# A minibinder against an actinomycete ester cyclase

This site on an ester cyclase from Actinomycetes posed a problem of mixed chemistry. Aromatic rings and small alanines lay among charged side chains and exposed backbone, so a binder had to cover greasy surface without stranding polar groups away from water. The starting design was a helical minibinder of 74 residues.

Target sequence: MSIEVNKEVARRYYEEFVNQRRLDVVDEIIAEDAVDEAAGGQGRDGFRQHATWLWETVEDVRTTITELVAEDDRVVVYWRMDGVHRGNMFGVPGTGRRFVGHSVSHLTFRDGQVVRYRVLPDRLGILQQVTP

Starting design: GAEEIRREYREKLAEYGSDDVLDLEQFYLRKRYRELEESGDDSPEAREEMEEIELHLRVLAEIAEELAEEEAAQ

Modelled complex:
């Protein structure tokens, strides 16, 4: 499967699945046996659970991809999210503050579907905005 | 008991290496707890599940505090 297909699927992950709250997109872009290492989730339901947590934890969340880098079966996504800190995140109860969080995700693909998801968020950058 | 639960969460955190693991565990445990409360089910089974959830949430809160202390000590 081409790098360009994998990059397009990565764009759909953030733009359609997360931004548009399209849970049905999971069946198209996530492998049935995928592992969400960011959340410790298994399979497609694990990914739905991770997104549901995000939507309830960060009010009005919107993601923006700032850069995609791909090689072989992997895509690295530089992205940010904008939203309001409403739920428990990084062990901190919701503060009601708006923040911009930057993250880097690493997606592994098989046959044009995500089989592995990892993320490294700028935890400190977010915490400094929501806990002054 | 609490020590076994703590060991299991510590192992899960080490395996996945992401703070989201703990946040999601807390989120879905709290969600289940609220469902039990709102159902009005006061059966022994429901009470036992709620007590188990309370124990898990206490352990998770302790782990989160320990991690914060470790970061502050650097």
């Amino acid at each position: 499967m081409s790098i360009e297909v994998n990059k397009e699927v990565a764009r759909r992950y953030y733009e359609e699945f997360v931004n548009q709250r399209r849970l049905d997109v999971v069946d198209e872009i996530i492998a049935e046996d995928a592992v969400d290492e960011a959340a410790g989730g298994q399979g497609r339901d694990g990914f739905r659970q991770h997104a549901t947590w995000l939507w309830e934890t960060v009010e009005d969340v919107r993601t923006t991809i700032t850069e995609l880098v791909a090689e072989d079966d992997r895509v690295v996504v530089y992205w940010r999210m904008d939203g309001v800190h409403r739920g428990n995140m990084f062990g901190v109860p919701g503060t009601g503050r708006r923040f911009v969080g930057h993250s880097v995700s690493h997606l592994t693909f098989r046959d044009g579907q995500v089989v592995r998801y990892r993320v490294l968020p700028d935890r400190l950058g977010i915490l400094q905005q929501v806990t002054p | 008991g609490a020590e076994e639960i703590r060991r299991e969460y510590r192992e899960k955190l080490a395996e996945y290496g992401s703070d989201d693991v703990l946040d999601l565990e807390q989120f879905y445990l709290r969600k289940r707890y609220r469902e039990l409360e709102e159902s009005g089910d006061d059966s022994p089974e429901a009470r036992e599940e709620m007590e188990e959830i309370e124990l898990h949430l206490r352990v998770l809160a302790e782990i989160a505090e320990e991690l914060a202390e470790e970061e502050a000590a650097q």

All structures and binding outcomes described here came from computational prediction, and none was measured.

The binder approached with the end of helix 1, a connecting loop and helix 2. It faced the target's helical stretch E37–A39, a helical face bearing Q49, H50, W53 and E56, and the N88–G91 loop, with R123 nearby. Each variant was compared with the parent sequence, meaning the best design up to that point.

## V21→G + D23→V

This pair was predicted to be harmful. Binder V21, in the loop, had rested on target A39, while D23 in helix 2 lay against target W53 and M89 and hydrogen-bonded to the backbone of F90 and G91. Valine cannot make those side-chain bonds, and glycine loosens a loop. Either might have mattered, but the variant had no reliable placement to inspect.

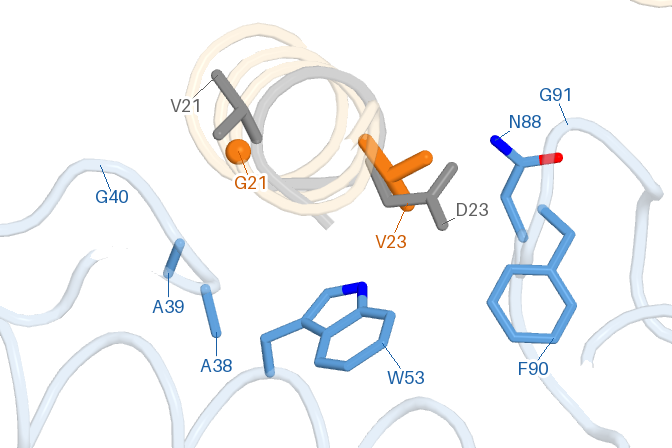
D23→V + V21→G laid onto the earlier pose near target A39, W53, F90 and G91, with old side chains gray, new ones orange and target residues blue. These views use one predicted model apiece and draw its polar contacts as dashes; the text counts only contacts that most of the models share.

## V21→L + D23→E + F27→V

The prediction for these swaps was harmful, and the binding mode became uncertain. Glutamate kept the charge at binder position 23 but moved it outward. Valine removed the helix 2 ring that had covered target W53 and E56, a plausible cost that could not be separated from the other swaps.

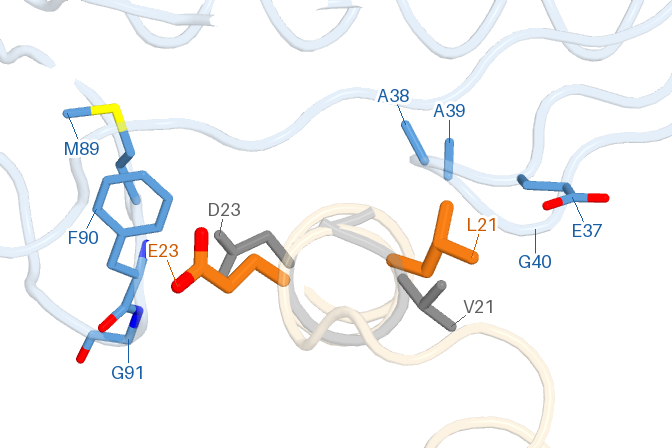
D23→E + V21→L laid onto the earlier pose near target A39, M89, F90 and G91.

## D20→Y + F27→W

Together these were predicted to be helpful, and the variant became the parent sequence. In the binder loop, D20 had touched target W53 and hydrogen-bonded to H50. Tyrosine kept a bond to H50 and spread across A38, H50, W53, F90, V119 and P121. Binder W27 retained the contacts with target W53 and E56, added Q49 and T52, and hydrogen-bonded to E56.

Both side chains pair a broad ring with a polar group, which seemed to suit this mixed surface, though neither could be credited alone. The pose also shifted, bringing binder Y16 against target R118.

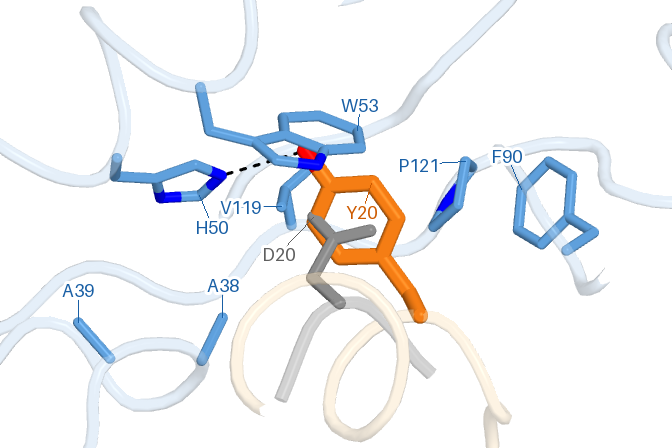
D20→Y among target A38, H50, W53, F90, V119 and P121.

## L24→F

This swap in helix 2 was predicted to be harmless, with no real gain, and was not kept. Phenylalanine held leucine's contacts with target A38, H50 and W53 and reached A39 and Q49. Binder K31 gained a hydrogen bond to Q49 while Y28 stopped packing on it, so the changes may have cancelled.

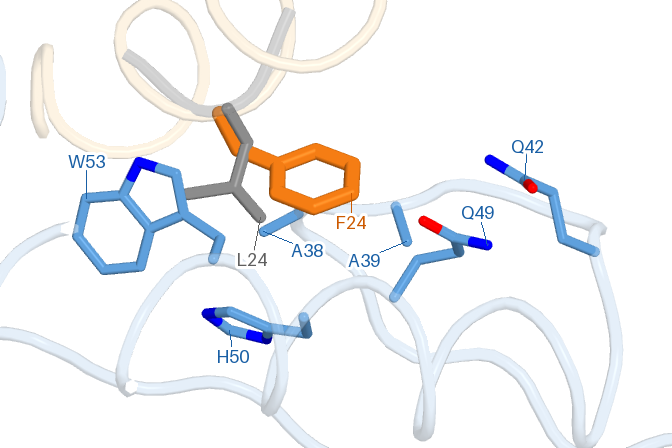
L24→F beside target A38, A39, Q49, H50 and W53.

## G17→Y + S18→G + V21→I

These loop swaps came out as harmful in the prediction. Binder Y17 lay on target R118 and L120, where glycine had only grazed R118. G18 lost serine's faint contact with target F90, and I21 touched A38 as valine had. Binder Y16, however, lost its hold on target R118 and V119. Moving the glycine may have disfavored the loop's shape.

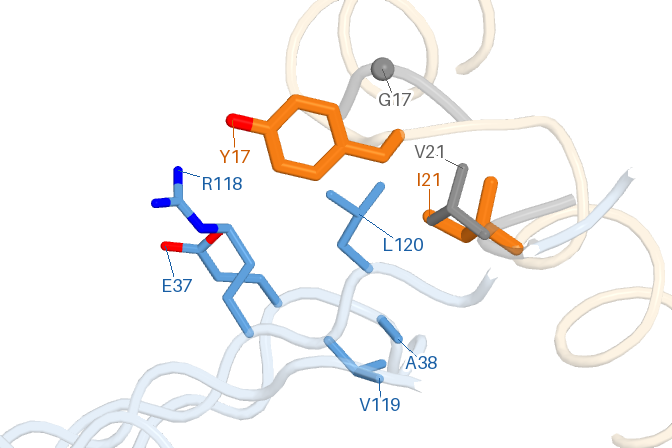
G17→Y + V21→I near target A38, R118 and L120.

## Y20→L + V21→A

The pair was predicted to be harmless, but offered no reason to replace the parent sequence. Binder L20 kept only target A38 and W53 of tyrosine's partners. A21 touched target A39 and formed a backbone-to-backbone hydrogen bond with A38, perhaps compensating. Binder Y16 again let go of target R118 and V119, so that loss was not necessarily costly.

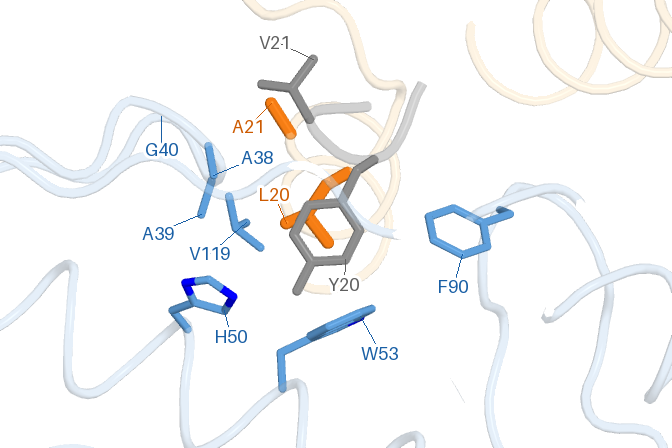
Y20→L + V21→A near target A38, A39, H50 and W53.

## W27→I

On its own, this swap was predicted to be severely harmful, leaving no dependable pose. The binder's indole had spanned target Q49, T52, W53 and E56 and hydrogen-bonded to E56. Isoleucine has neither a flat face nor a side-chain donor, which suggested that hydrophobicity alone was insufficient here.

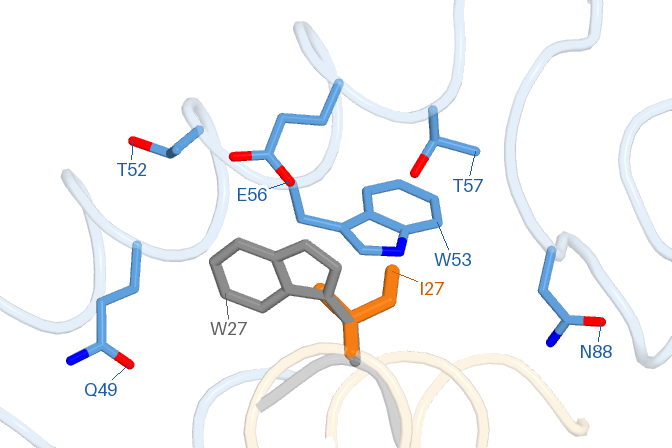
W27→I laid onto the earlier pose near target Q49, T52, W53 and E56.

## D19→S + L24→K

A harmful effect was predicted, with the binder's position unresolved. Serine removed the loop's salt bridge to target R123. Lysine put a charge where leucine had nestled against target A38, H50 and W53, with no acid among them to pair with. Either could have been responsible.

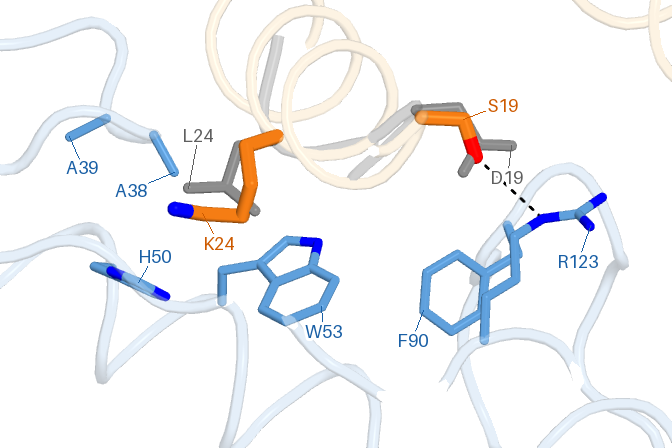
L24→K + D19→S near target A38, H50, W53 and R123.

## Q26→A

Trimming this helix 2 side chain was predicted to be harmless, and the parent sequence stood. Binder Q26 had hydrogen-bonded to target N88, whereas alanine made no lasting contact. The bond was probably worth little, as is common when water can take a partner's place.

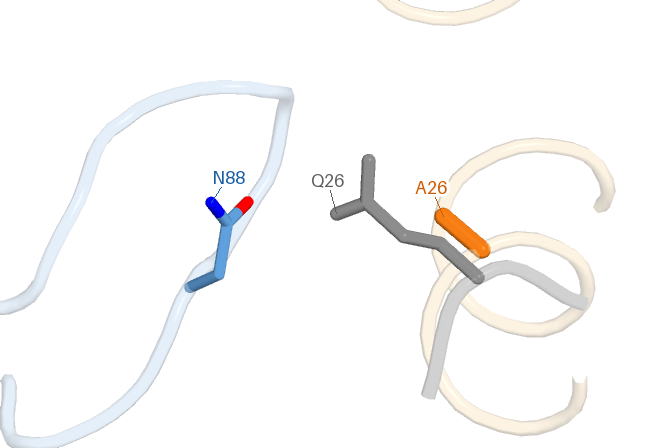
Q26→A beside target N88.

## D23→Y

Tyrosine here was predicted to be harmless and was not adopted. Binder D23 had touched target M89 and bonded to the F90 backbone, and the ring lay on F90 and G91 instead. Binder Y28 gained contacts with target A39 and the H50 backbone, while W27 lost Q49. In this pose, new contacts apparently balanced the lost ones.

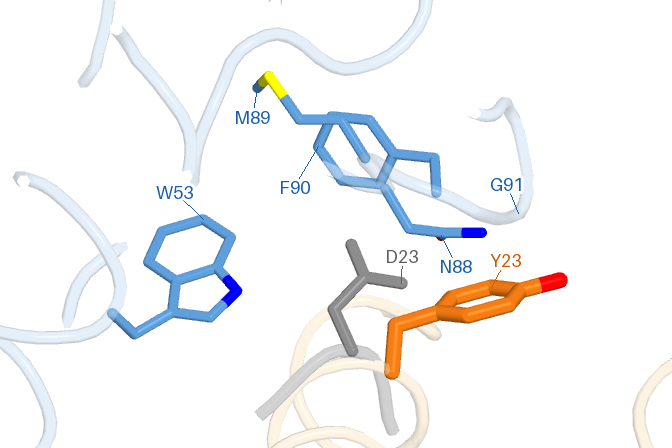
D23→Y beside target M89, F90 and G91.

## S18→P + D19→F + L24→F

This combination was predicted to be helpful and became the parent sequence. Binder F19 gave up the salt bridge to target R123 and settled on A38, H50, W53 and F90. The pose shifted, with binder Y20 reaching target A39 and G40, and Y16 leaving R118. F24 sat on target A39, Q49 and H50, while P18 only brushed R123.

Burying a ring may have been worth more than the ion pair, and proline may have stiffened the loop. L24→F alone had changed little, which pointed toward the loop swaps or their cooperation with it.

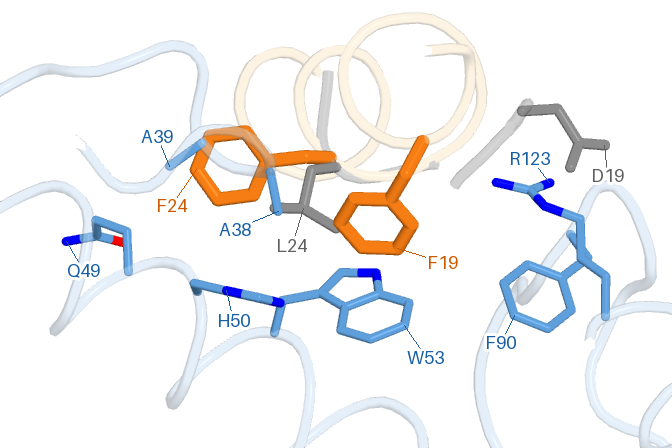
L24→F + D19→F among target A38, A39, Q49, H50, W53, F90 and R123.

## D23→L + F24→K + K31→T

The prediction for these helix 2 swaps was strongly harmful, and no trustworthy complex emerged. Leucine could not keep D23's hydrogen bond to the target F90 backbone, threonine removed K31's salt bridge with target E56, and lysine replaced the ring on target A39, Q49 and H50. Lysine at binder position 24 was again suspect, though never tested alone.

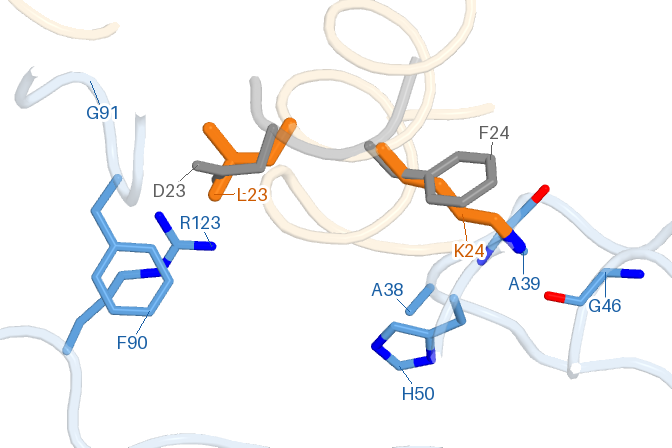
F24→K + D23→L laid onto the earlier pose near target A39, H50, F90 and G91.

## Y16→Q + D23→I

These swaps were predicted to be very harmful. At the end of helix 1, glutamine traded tyrosine's packing on target E37 and G40 for a hydrogen bond to the E37 backbone. Binder I23 touched target W53 instead of bonding to F90, and F19 slipped off target H50 and F90. The binder seemed to have loosened its grip in both places.

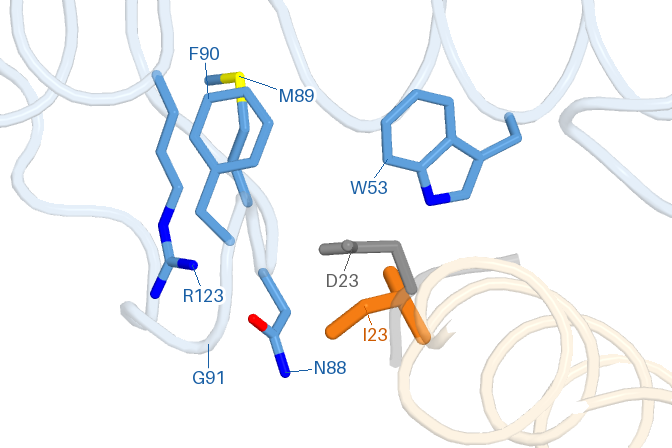
D23→I near target W53, M89, F90 and G91.

## Y16→F + P18→A + D23→Y

A large harmful effect was predicted for this variant. Binder F16 kept target E37 and G40 and added V35, while A18 lost proline's slight touch on R123. Y23 lay on target F90 and G91 without aspartate's hydrogen bond, and binder F19 lost target H50 and F90. D23→Y had been tolerated earlier, so the shifted pose or the accompanying swaps presumably made the difference.

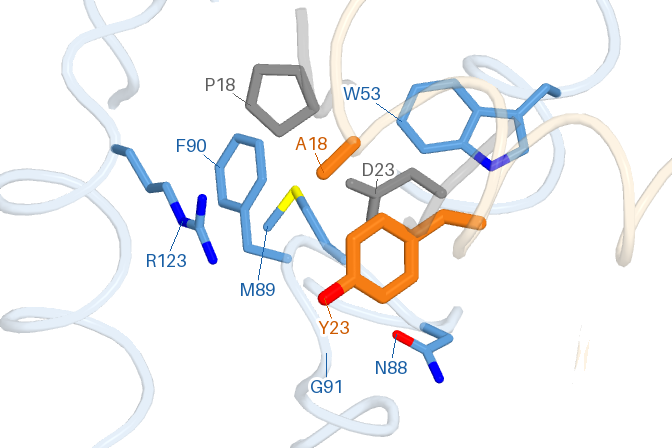
D23→Y + P18→A near target F90, G91 and R123.

## D23→F

Even alone, this swap was predicted to be strongly harmful. The ring lay on target F90 and G91 but could not hydrogen-bond to the backbone. Binder F19 also lost target H50, although F24 gained W53. Given the earlier tolerance of tyrosine, the likeliest reading was that this parent sequence depended more on aspartate's polar contact than its predecessor had.

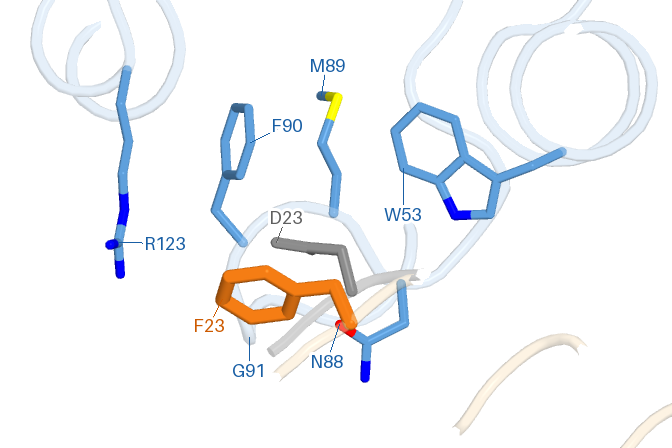
D23→F beside target W53, F90 and G91.

## F24→Y + W27→S

The pair was predicted to be severely harmful, and the binder found no convincing position. Tyrosine added a hydroxyl to the ring facing target A39, Q49 and H50. Serine removed the indole covering target W53 and bonding to E56. After the W27→I result, that loss seemed the likelier cause.

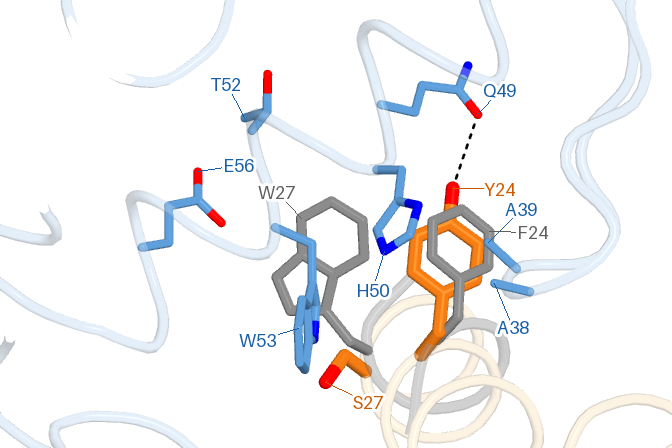
F24→Y + W27→S laid onto the earlier pose near target Q49, H50, W53 and E56.

## V21→N

This loop swap was predicted to be helpful and was carried forward. Binder V21 no longer had a stable contact, whereas asparagine touched target A38 and made a backbone-to-backbone hydrogen bond with it. Binder F19 also bonded to A38 through its backbone, and its ring moved from target A38, H50 and W53 to the strand residues R118, V119 and L120. Since the new bonds were main-chain ones, asparagine probably acted by allowing a loop shape that β-branched valine disfavored.

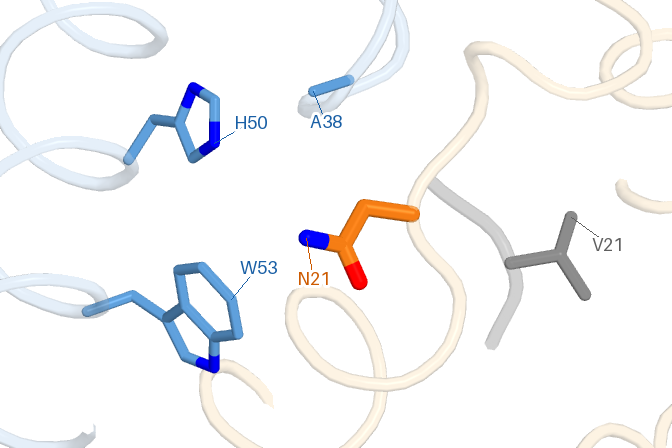
V21→N near target A38, H50 and W53, with the old binder laid onto the new pose.

## F19→D + N21→P + F24→Y

These swaps were predicted to be markedly harmful. Binder D19 touched target L120 and P121 but lost R118, V119 and the backbone bond to A38. P21 still touched A38 but, lacking an amide hydrogen, could not donate a backbone bond. Y24 kept phenylalanine's partners. The pose shifted and binder Y16 and Y20 left target G40, so the damage probably began in the loop.

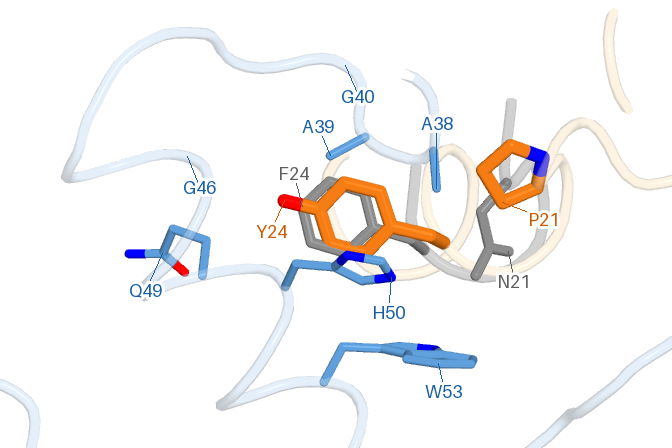
F24→Y + N21→P near target A38, A39, Q49, H50 and W53.

## K31→R

This helix 2 swap was predicted to be harmless and was not retained. Arginine hydrogen-bonded to target Q49 as lysine had, suggesting that either long, basic donor would serve.

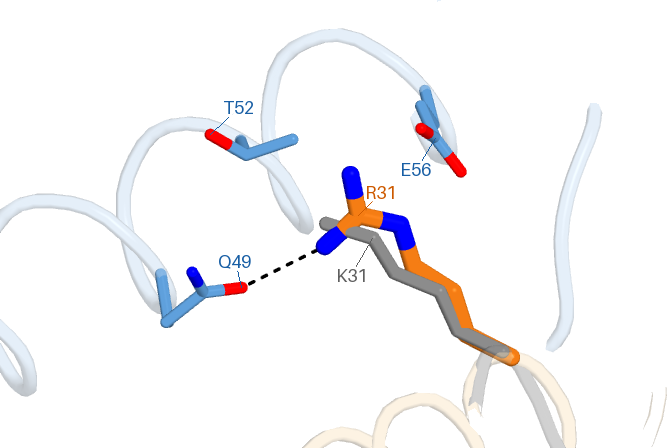
K31→R near target Q49, T52 and E56.

## What this target wants

The best design combined S18→P + D19→F + D20→Y + V21→N + L24→F + F27→W. It was predicted to be far better than the start, with a confidently modelled interface.

Final design: GAEEIRREYREKLAEYGPFYNLDFEQWYLRKRYRELEESGDDSPEAREEMEEIELHLRVLAEIAEELAEEEAAQ

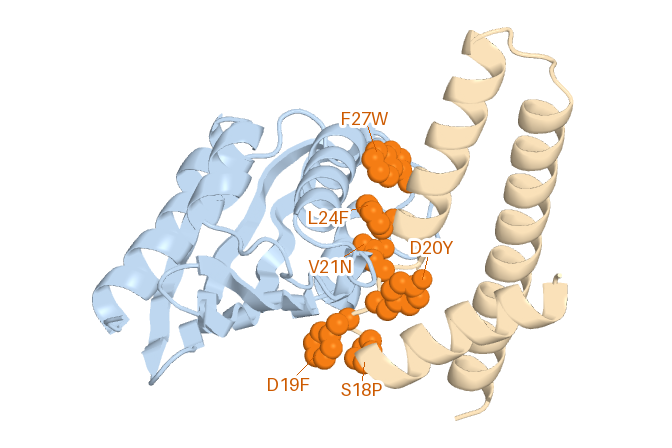
The whole final complex, with the target pale blue, the binder pale orange and side chains that differ from the start as orange spheres.

The predictions favored aromatic cover for the target helix carrying Q49, H50 and W53. Tryptophan at binder position 27 had the clearest support, offering a broad face and a hydrogen bond to target E56. Position 24 suited a hydrophobic side chain, either leucine or phenylalanine. Position 23 favored aspartate for the target's F90–G91 backbone, especially in the later pose.

In the binder loop, the predictions favored phenylalanine at 19, against target R118–L120, and asparagine at 21, with both backbones bonding to target A38. Binder Y16 and Y20 covered target G40, though neither was tested alone. Binder Q26 appeared dispensable, and position 31 accepted lysine or arginine.

The predictions argued against shrinking binder W27 or placing a purely hydrophobic residue at 23. Lysine at 24 and proline at 21 also looked best avoided, although both appeared only alongside other swaps.